# Fitting a minibinder to a DUF4476 protein

How can a binder cover exposed phenylalanine rings while accommodating the lysines and aspartates beside them? The rings favor burial, whereas the charges need water or polar partners. This site on a DUF4476 domain-containing protein from Rotaria poses that problem for a 69-residue minibinder.

Target: MFFFAPPFIHNSLQRYIIPIQSDWSSIIIKMNSTNFNHLLEAVKKSAFKDDQVDLIETTIRSNWIISSSQVVQLMKLIPFDDGKLAVAKAAYRYACDQGSYPSVVSGALTFSDAKEELNKYIRQY

Starting binder: MPEDMRKLVDLARDYWAEELERRGLKATYAQHRAVSNIVENAYRLMKRRGLSLEEAQEFIAGEIEELLA

Predicted starting complex, target first:
Amino acid sequence: MFFFAPPFIHNSLQRYIIPIQSDWSSIIIKMNSTNFNHLLEAVKKSAFKDDQVDLIETTIRSNWIISSSQVVQLMKLIPFDDGKLAVAKAAYRYACDQGSYPSVVSGALTFSDAKEELNKYIRQY
Amino acid sequence: MPEDMRKLVDLARDYWAEELERRGLKATYAQHRAVSNIVENAYRLMKRRGLSLEEAQEFIAGEIEELLA
């Protein structure tokens, strides 16, 4: 077969030939940017950590997925580690990159006790 | 955070840092959580009881004194 010209044949052959990482990996798995920016703005209007966590979890649940980088951005809007930790725990099951979570998300926490609580949560998950 | 809550958080953090420095102490996570709750309670007093920013900061300072006592 000399060619893979037709798009639908290309798509079939792409799946058969295992796609080059750049073709599929350039599609970042994360929450849609529009929905994520709306979430950021909503969290900025909320004063209390329990309300912030509830809003974040509800929104992530409706969107099915979030990246660890997006979780860190949300944590930066929360002033103390106890609220940050609650966000990190609530988001974990929806994180597309759970392998990065200990290094990326734990780094947004200040207290070693909070980091340890996150690590314990992840190990039990 | 609303702007008035951000100002309250900033004032509380500055006060807490100064008190720890003055006493030669390092914050524990348990104390950090307590301060987080103290600040939220102070903000509730601002919104529900009409405390000024200054009165809310005085409340926070008193609660931190009890925390460190």
């Amino acid at each position: 077969m000399f060619f893979f010209a037709p798009p639908f044949i290309h798509n079939s052959l792409q799946r058969y030939i295992i796609p080059i990482q750049s073709d599929w990996s350039s599609i970042i798995i994360k929450m849609n940017s529009t929905n994520f920016n709306h979430l950021l703005e909503a969290v900025k209007k909320s004063a209390f950590k329990d309300d912030q966590v509830d809003l974040i979890e509800t929104t992530i649940r409706s969107n099915w997925i979030i990246s660890s980088s997006q979780v860190v951005q949300l944590m930066k809007l929360i002033p103390f580690d106890d609220g940050k930790l609650a966000v990190a725990k609530a988001a974990y099951r929806y994180a597309c990159d759970q392998g990065s979570y200990p290094s990326v998300v734990s780094g947004a926490l200040t207290f070693s006790d909070a980091k340890e609580e996150l690590n314990k949560y992840i190990r039990q998950y | 955070m609303p702007e008035d809550m951000r100002k309250l958080v900033d004032l509380a953090r500055d006060y807490w840092a100064e008190e720890l420095e003055r006493r030669g102490l390092k914050a524990t996570y348990a104390q950090h959580r307590a301060v987080s709750n103290i600040v939220e309670n102070a903000y509730r007093l601002m919104k529900r009881r009409g405390l000024s920013l200054e009165e809310a900061q005085e409340f926070i300072a008193g609660e931190i004194e009890e925390l460190l006592a």

All structures and binding effects here are computed by a model, not measured. Each mutant is built from and compared with the baseline, the best design so far.

## 1. E40M

Binder E40, in helix 2, touches target F48 and holds K49 through a salt bridge and a backbone hydrogen bond. Could E40M give a tighter hold?

Prediction: No, a far looser one.

The model cannot place this mutant reliably. Methionine lacks the carboxylate that probably anchors the helix.

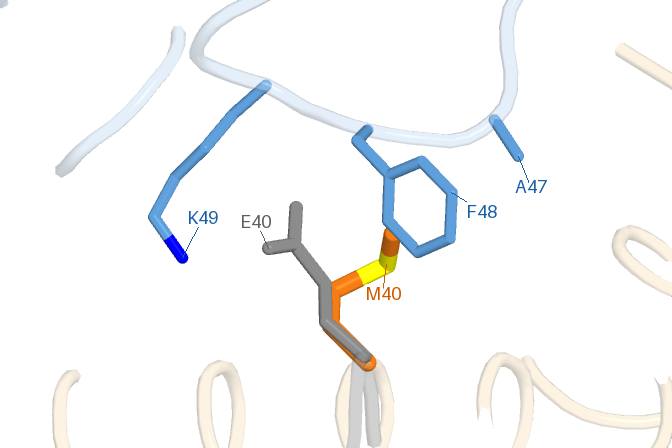
E40M overlaid on the baseline pose near target A47, F48 and K49, with the old side chain gray, the new orange and target residues blue. In every panel, a dashed line is a polar contact in that particular model; the text goes by what most predictions agree on, which may be fewer bonds.

## 2. M1E

Binder M1 touches target P79 and shares a backbone hydrogen bond with target K44. Does M1E make a weaker binder?

Prediction: Yes, far weaker.

No dependable pose emerges, so the cause is uncertain. A charge may suit the proline ring less than methionine does.

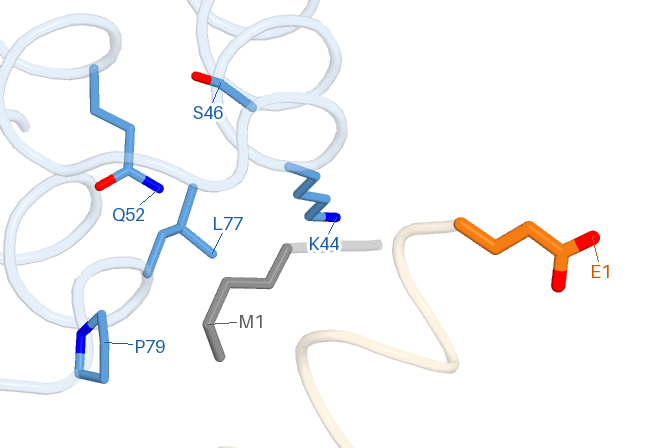
M1E overlaid on the baseline pose near target K44 and P79.

## 3. L11F

Binder L11, in helix 1, makes no consistent target contact. Does L11F give the target a stronger partner?

Prediction: Yes, a stronger partner. L11F joins the baseline.

F11 has no lasting contact either, leaving the gain unexplained. The larger ring might improve the binder's internal packing.

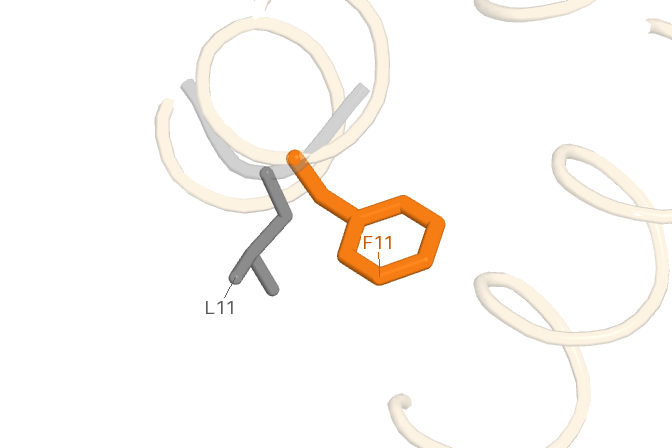
L11F, with no target residue close enough to show.

## 4. K26E

Binder K26 sits in a loop without a regular target partner. Does K26E damage the interface?

Prediction: No, binding likely holds. The baseline keeps K26.

Glutamate also finds no partner, which may be why reversing the charge matters little.

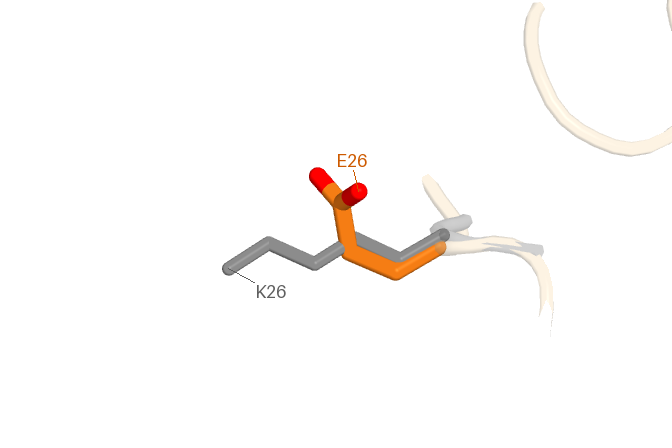
K26E, with no target residue nearby.

## 5. H32E

Binder H32, in helix 2, lies against target F80, D81 and F111 and hydrogen-bonds to the D81 backbone. Does H32E retain less affinity?

Prediction: No, it holds more. H32E joins L11F in the baseline.

E32 keeps the hydrogen bond and both ring contacts, despite approaching the negative target D81. Binder R13 now reaches target F80 and binder Y29 reaches target D82, while binder M1 leaves target P79. These adjustments may outweigh the repulsion.

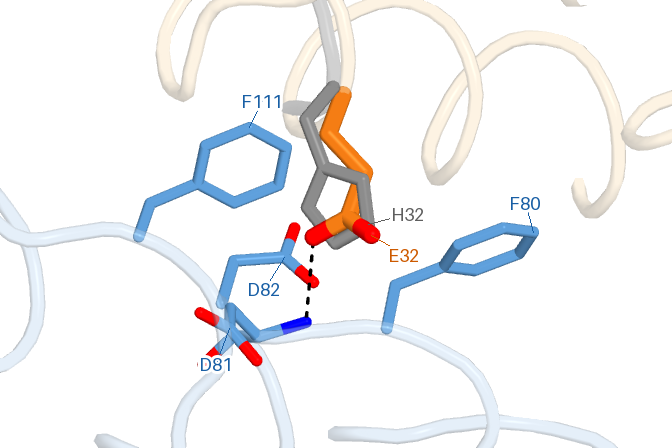
H32E beside target F80, D81, D82 and F111.

## 6. E32I

Binder E32 touches target F80 and F111 while bonding to the D81 backbone. What consequence does E32I have?

Prediction: Binding becomes much weaker.

Isoleucine touches both rings but loses the hydrogen bond, and some packing elsewhere disappears. Nonpolar contact alone seems insufficient here.

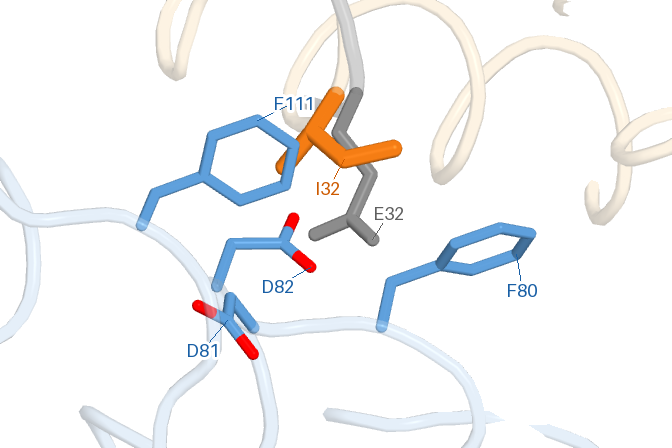
E32I beside target F80, D81 and F111.

## 7. R33K

Binder R33, in helix 2, rests against target D82. Could R33K tighten the hold?

Prediction: No, the hold stays similar. R33 remains.

Lysine still meets D82, and binder M1 regains target P79. Either positive side chain appears to suit the neighboring aspartate.

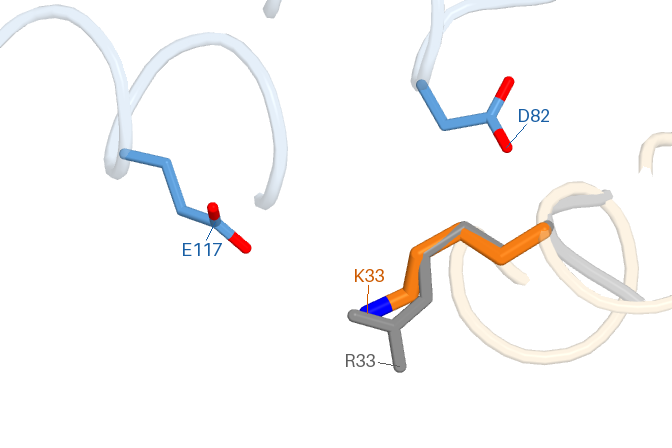
R33K near target D82 and E117.

## 8. E40W

Binder E40 lies against target F48 and pairs with K49. Does E40W weaken the binder?

Prediction: Yes, greatly.

Tryptophan spreads across target A47, F48, K49 and P79, and binder R33 gains a salt bridge to target E117. However, position 40 loses its polar bonds, and binder P2, M5 and R13 lose packing. Broader contact apparently cannot replace the carboxylate.

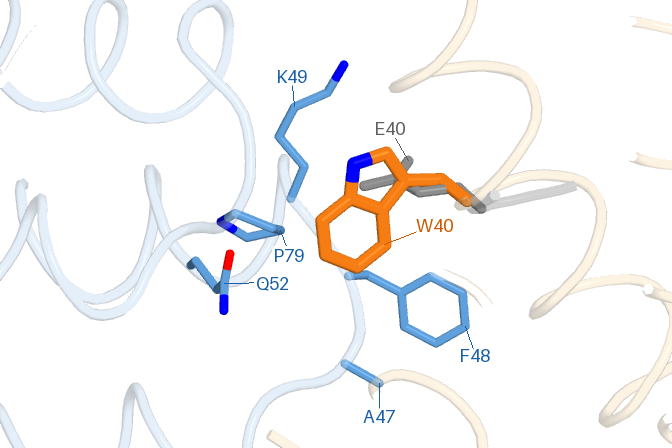
E40W among target A47, F48, K49 and P79.

## 9. S36E

Binder S36, in helix 2, touches target F80 and hydrogen-bonds to K49 and D82. Does S36E make a stronger partner?

Prediction: No, a far weaker one.

Glutamate touches target K49 and F80 but loses serine's hydrogen bonds and brings negative charge near D82. Neighboring binder contacts also lapse, suggesting crowding as well as repulsion.

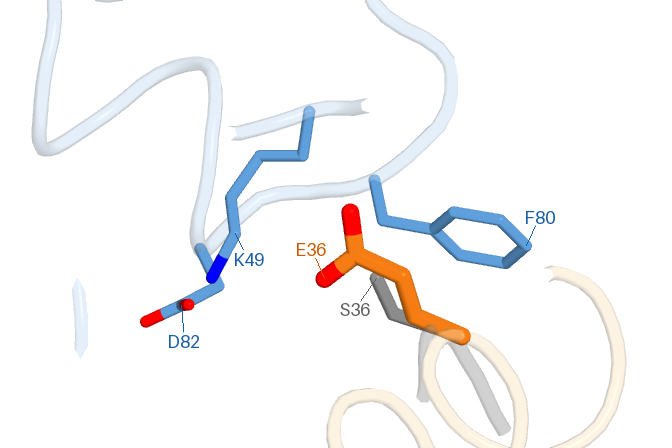
S36E beside target K49, F80 and D82.

## 10. R44K

Binder R44, in helix 2, leans on target F48. Does R44K harm the interface?

Prediction: No, binding likely holds. R44 stays.

Lysine preserves the contact, probably because either long side chain can lie against the ring.

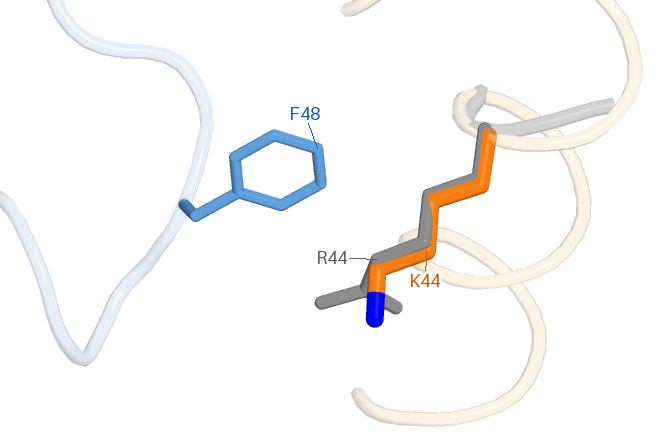
R44K next to target F48.

## 11. S36Y

Binder S36 links target K49 and D82 beside F80. Does the S36Y mutant retain less affinity?

Prediction: Yes, much less.

Tyrosine touches target K49, I78, P79 and F80 without serine's hydrogen bonds. Binder V35 and V39 lose target F80, and binder N37 loses target K49. Although tyrosine also carries a hydroxyl, it seems too bulky here.

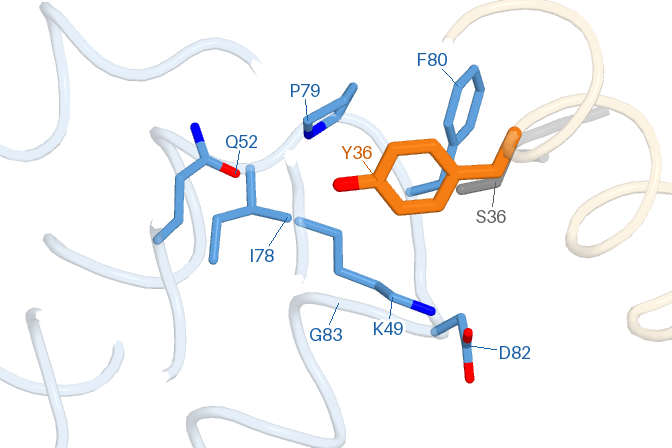
S36Y among target K49, I78, P79, F80 and D82.

## 12. R33N

Binder R33 contacts target D82. How does R33N affect binding?

Prediction: Binding becomes weaker.

Asparagine scarcely reaches D82, and binder Y29 loses its contact there too. Reduced length and lost charge may both contribute.

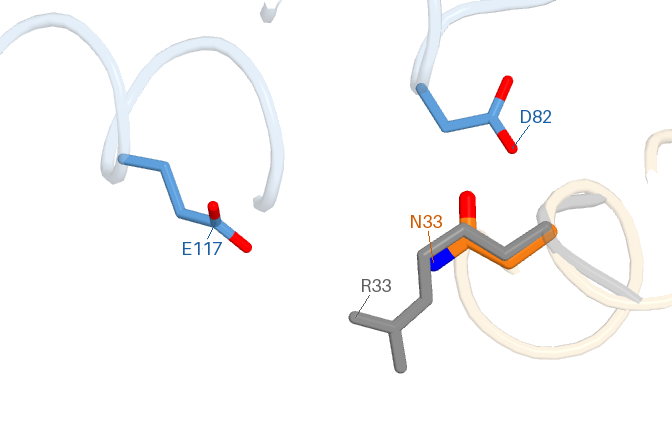
R33N near target D82 and E117.

## 13. E32L

Binder E32 meets target F80, F111 and the D81 backbone. Could E32L give a tighter hold?

Prediction: No, a much looser one.

The binder shifts, leaving leucine just grazing target I27, while binder R13 loses its packing against target P79 and F80. As with isoleucine, the missing hydrogen bond is a plausible cause.

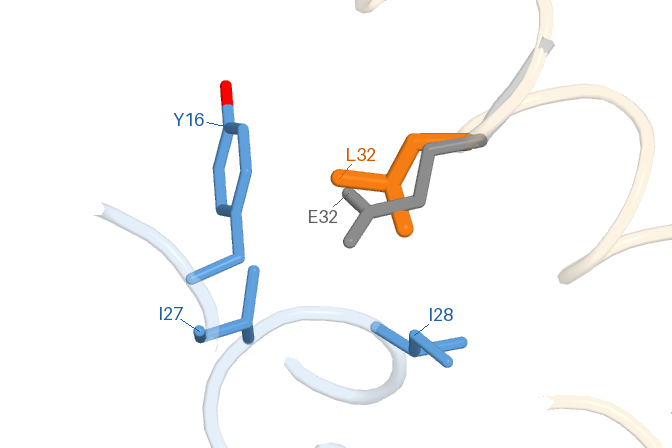
E32L, with the old binder overlaid on the new pose, near target Y16, I27 and I28.

## 14. E40R

Binder E40 touches target F48 and complements the charge of K49. Does E40R make a weaker binder?

Prediction: Yes, far weaker.

Arginine still touches F48 but sets a positive charge beside K49, which also loses its hydrogen bond with binder S36. Together with methionine and tryptophan, this suggests that position 40 needs its acid.

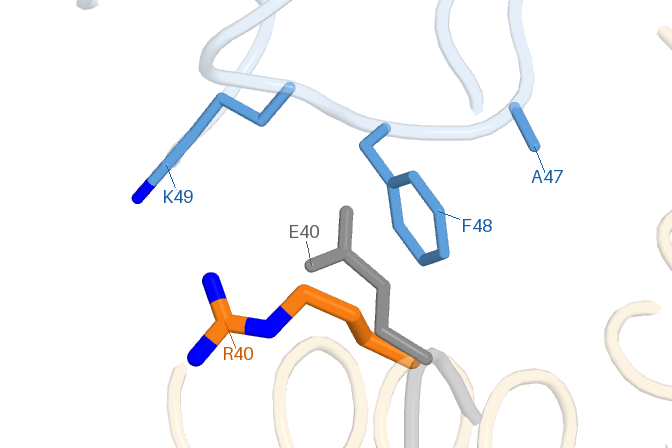
E40R beside target A47, F48 and K49.

## 15. R33I

Binder R33 lies against target D82. Does R33I offer the target a stronger partner?

Prediction: No, a much weaker one.

Isoleucine only brushes D82, and the salt bridge from binder E40 to target K49 disappears. A branched hydrocarbon probably suits this acidic patch poorly.

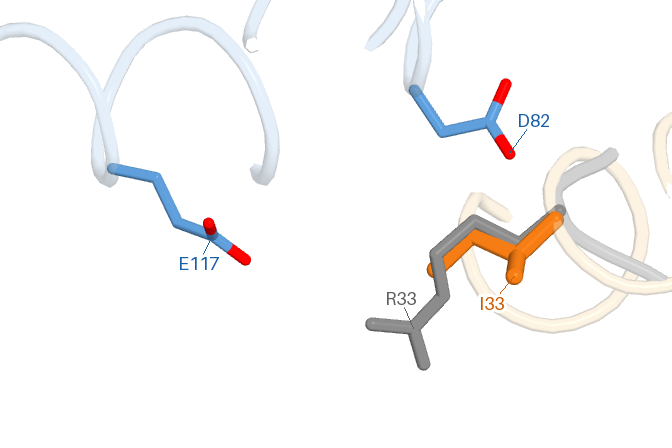
R33I near target D82 and E117.

## 16. R33M

Binder R33 reaches target D82 with a long, flexible side chain. Does R33M damage the interface?

Prediction: Yes, binding likely suffers greatly.

Methionine still touches D82, so contacts alone do not explain the drop. Since lysine is tolerated, charge probably matters more than reach.

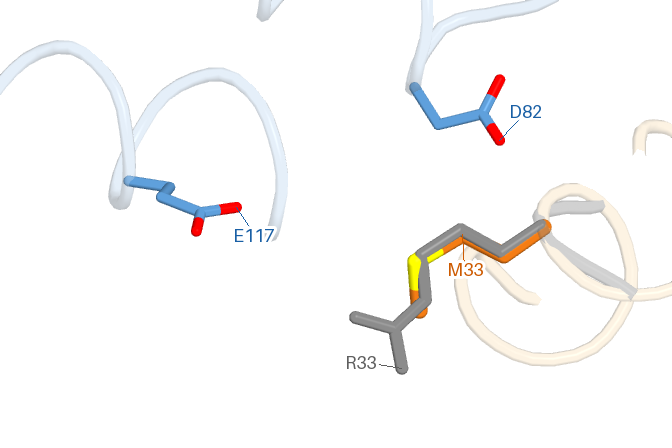
R33M near target D82 and E117.

## 17. N37R

Binder N37, in helix 2, hydrogen-bonds to target K49. Does N37R retain less affinity?

Prediction: No, about the same. The baseline keeps N37.

Arginine finds no consistent partner, and binder E40 loses packing against K49. The N37 bond seems dispensable, perhaps because binder S36 and E40 still bond to that lysine.

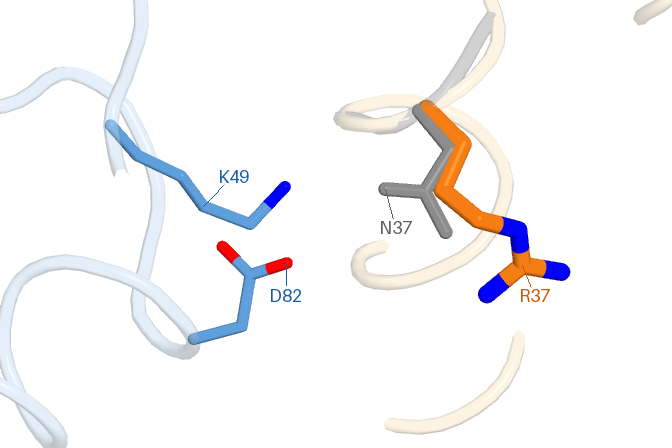
N37R near target K49 and D82.

## 18. R33L

Binder R33 sits against target D82. What does R33L do to binding?

Prediction: Binding becomes far weaker.

Leucine keeps that contact, but binder E40 loses its salt bridge to target K49. Every nonpolar replacement tried here fares worse than asparagine, suggesting that polarity matters alongside charge.

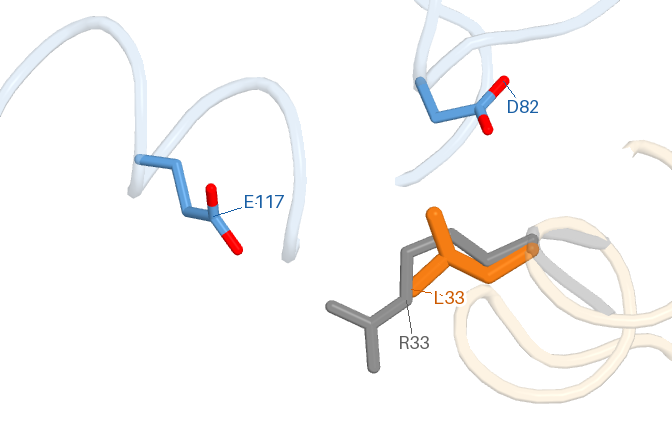
R33L near target D82 and E117.

## What this target wants

The best design carries L11F and H32E. It has a confidently modelled interface and is predicted to bind far better than the start.

Final binder: MPEDMRKLVDFARDYWAEELERRGLKATYAQERAVSNIVENAYRLMKRRGLSLEEAQEFIAGEIEELLA

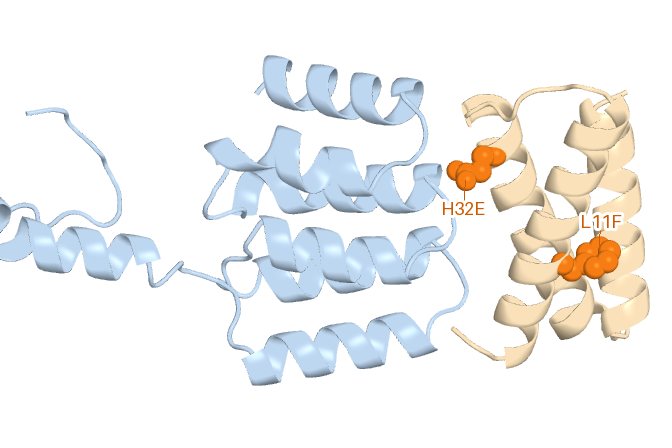
The final complex, target pale blue and binder pale orange, with the L11F and H32E side chains as orange spheres.

The predictions favor precise polar contacts along binder helix 2: an acid at 40 for target K49, a small hydrogen-bonding residue at 36 between target K49 and D82, and a positive charge at 33 beside target D82. Binder position 32 favors a side chain that bonds to the target D81 backbone, with glutamate the best tried.

Around these, binder V9, V35 and V39 cover target F80, binder Y43 and R44 meet target F48, and binder A27 and Y29 meet target F111, though of these only R44 is varied. Elsewhere in the binder, the predictions favor methionine at 1 and phenylalanine at 11, and tolerate the mutations tried at 26, 37 and 44. They argue against enlarging S36, removing the acid at 40, or placing nonpolar side chains at 32 or 33.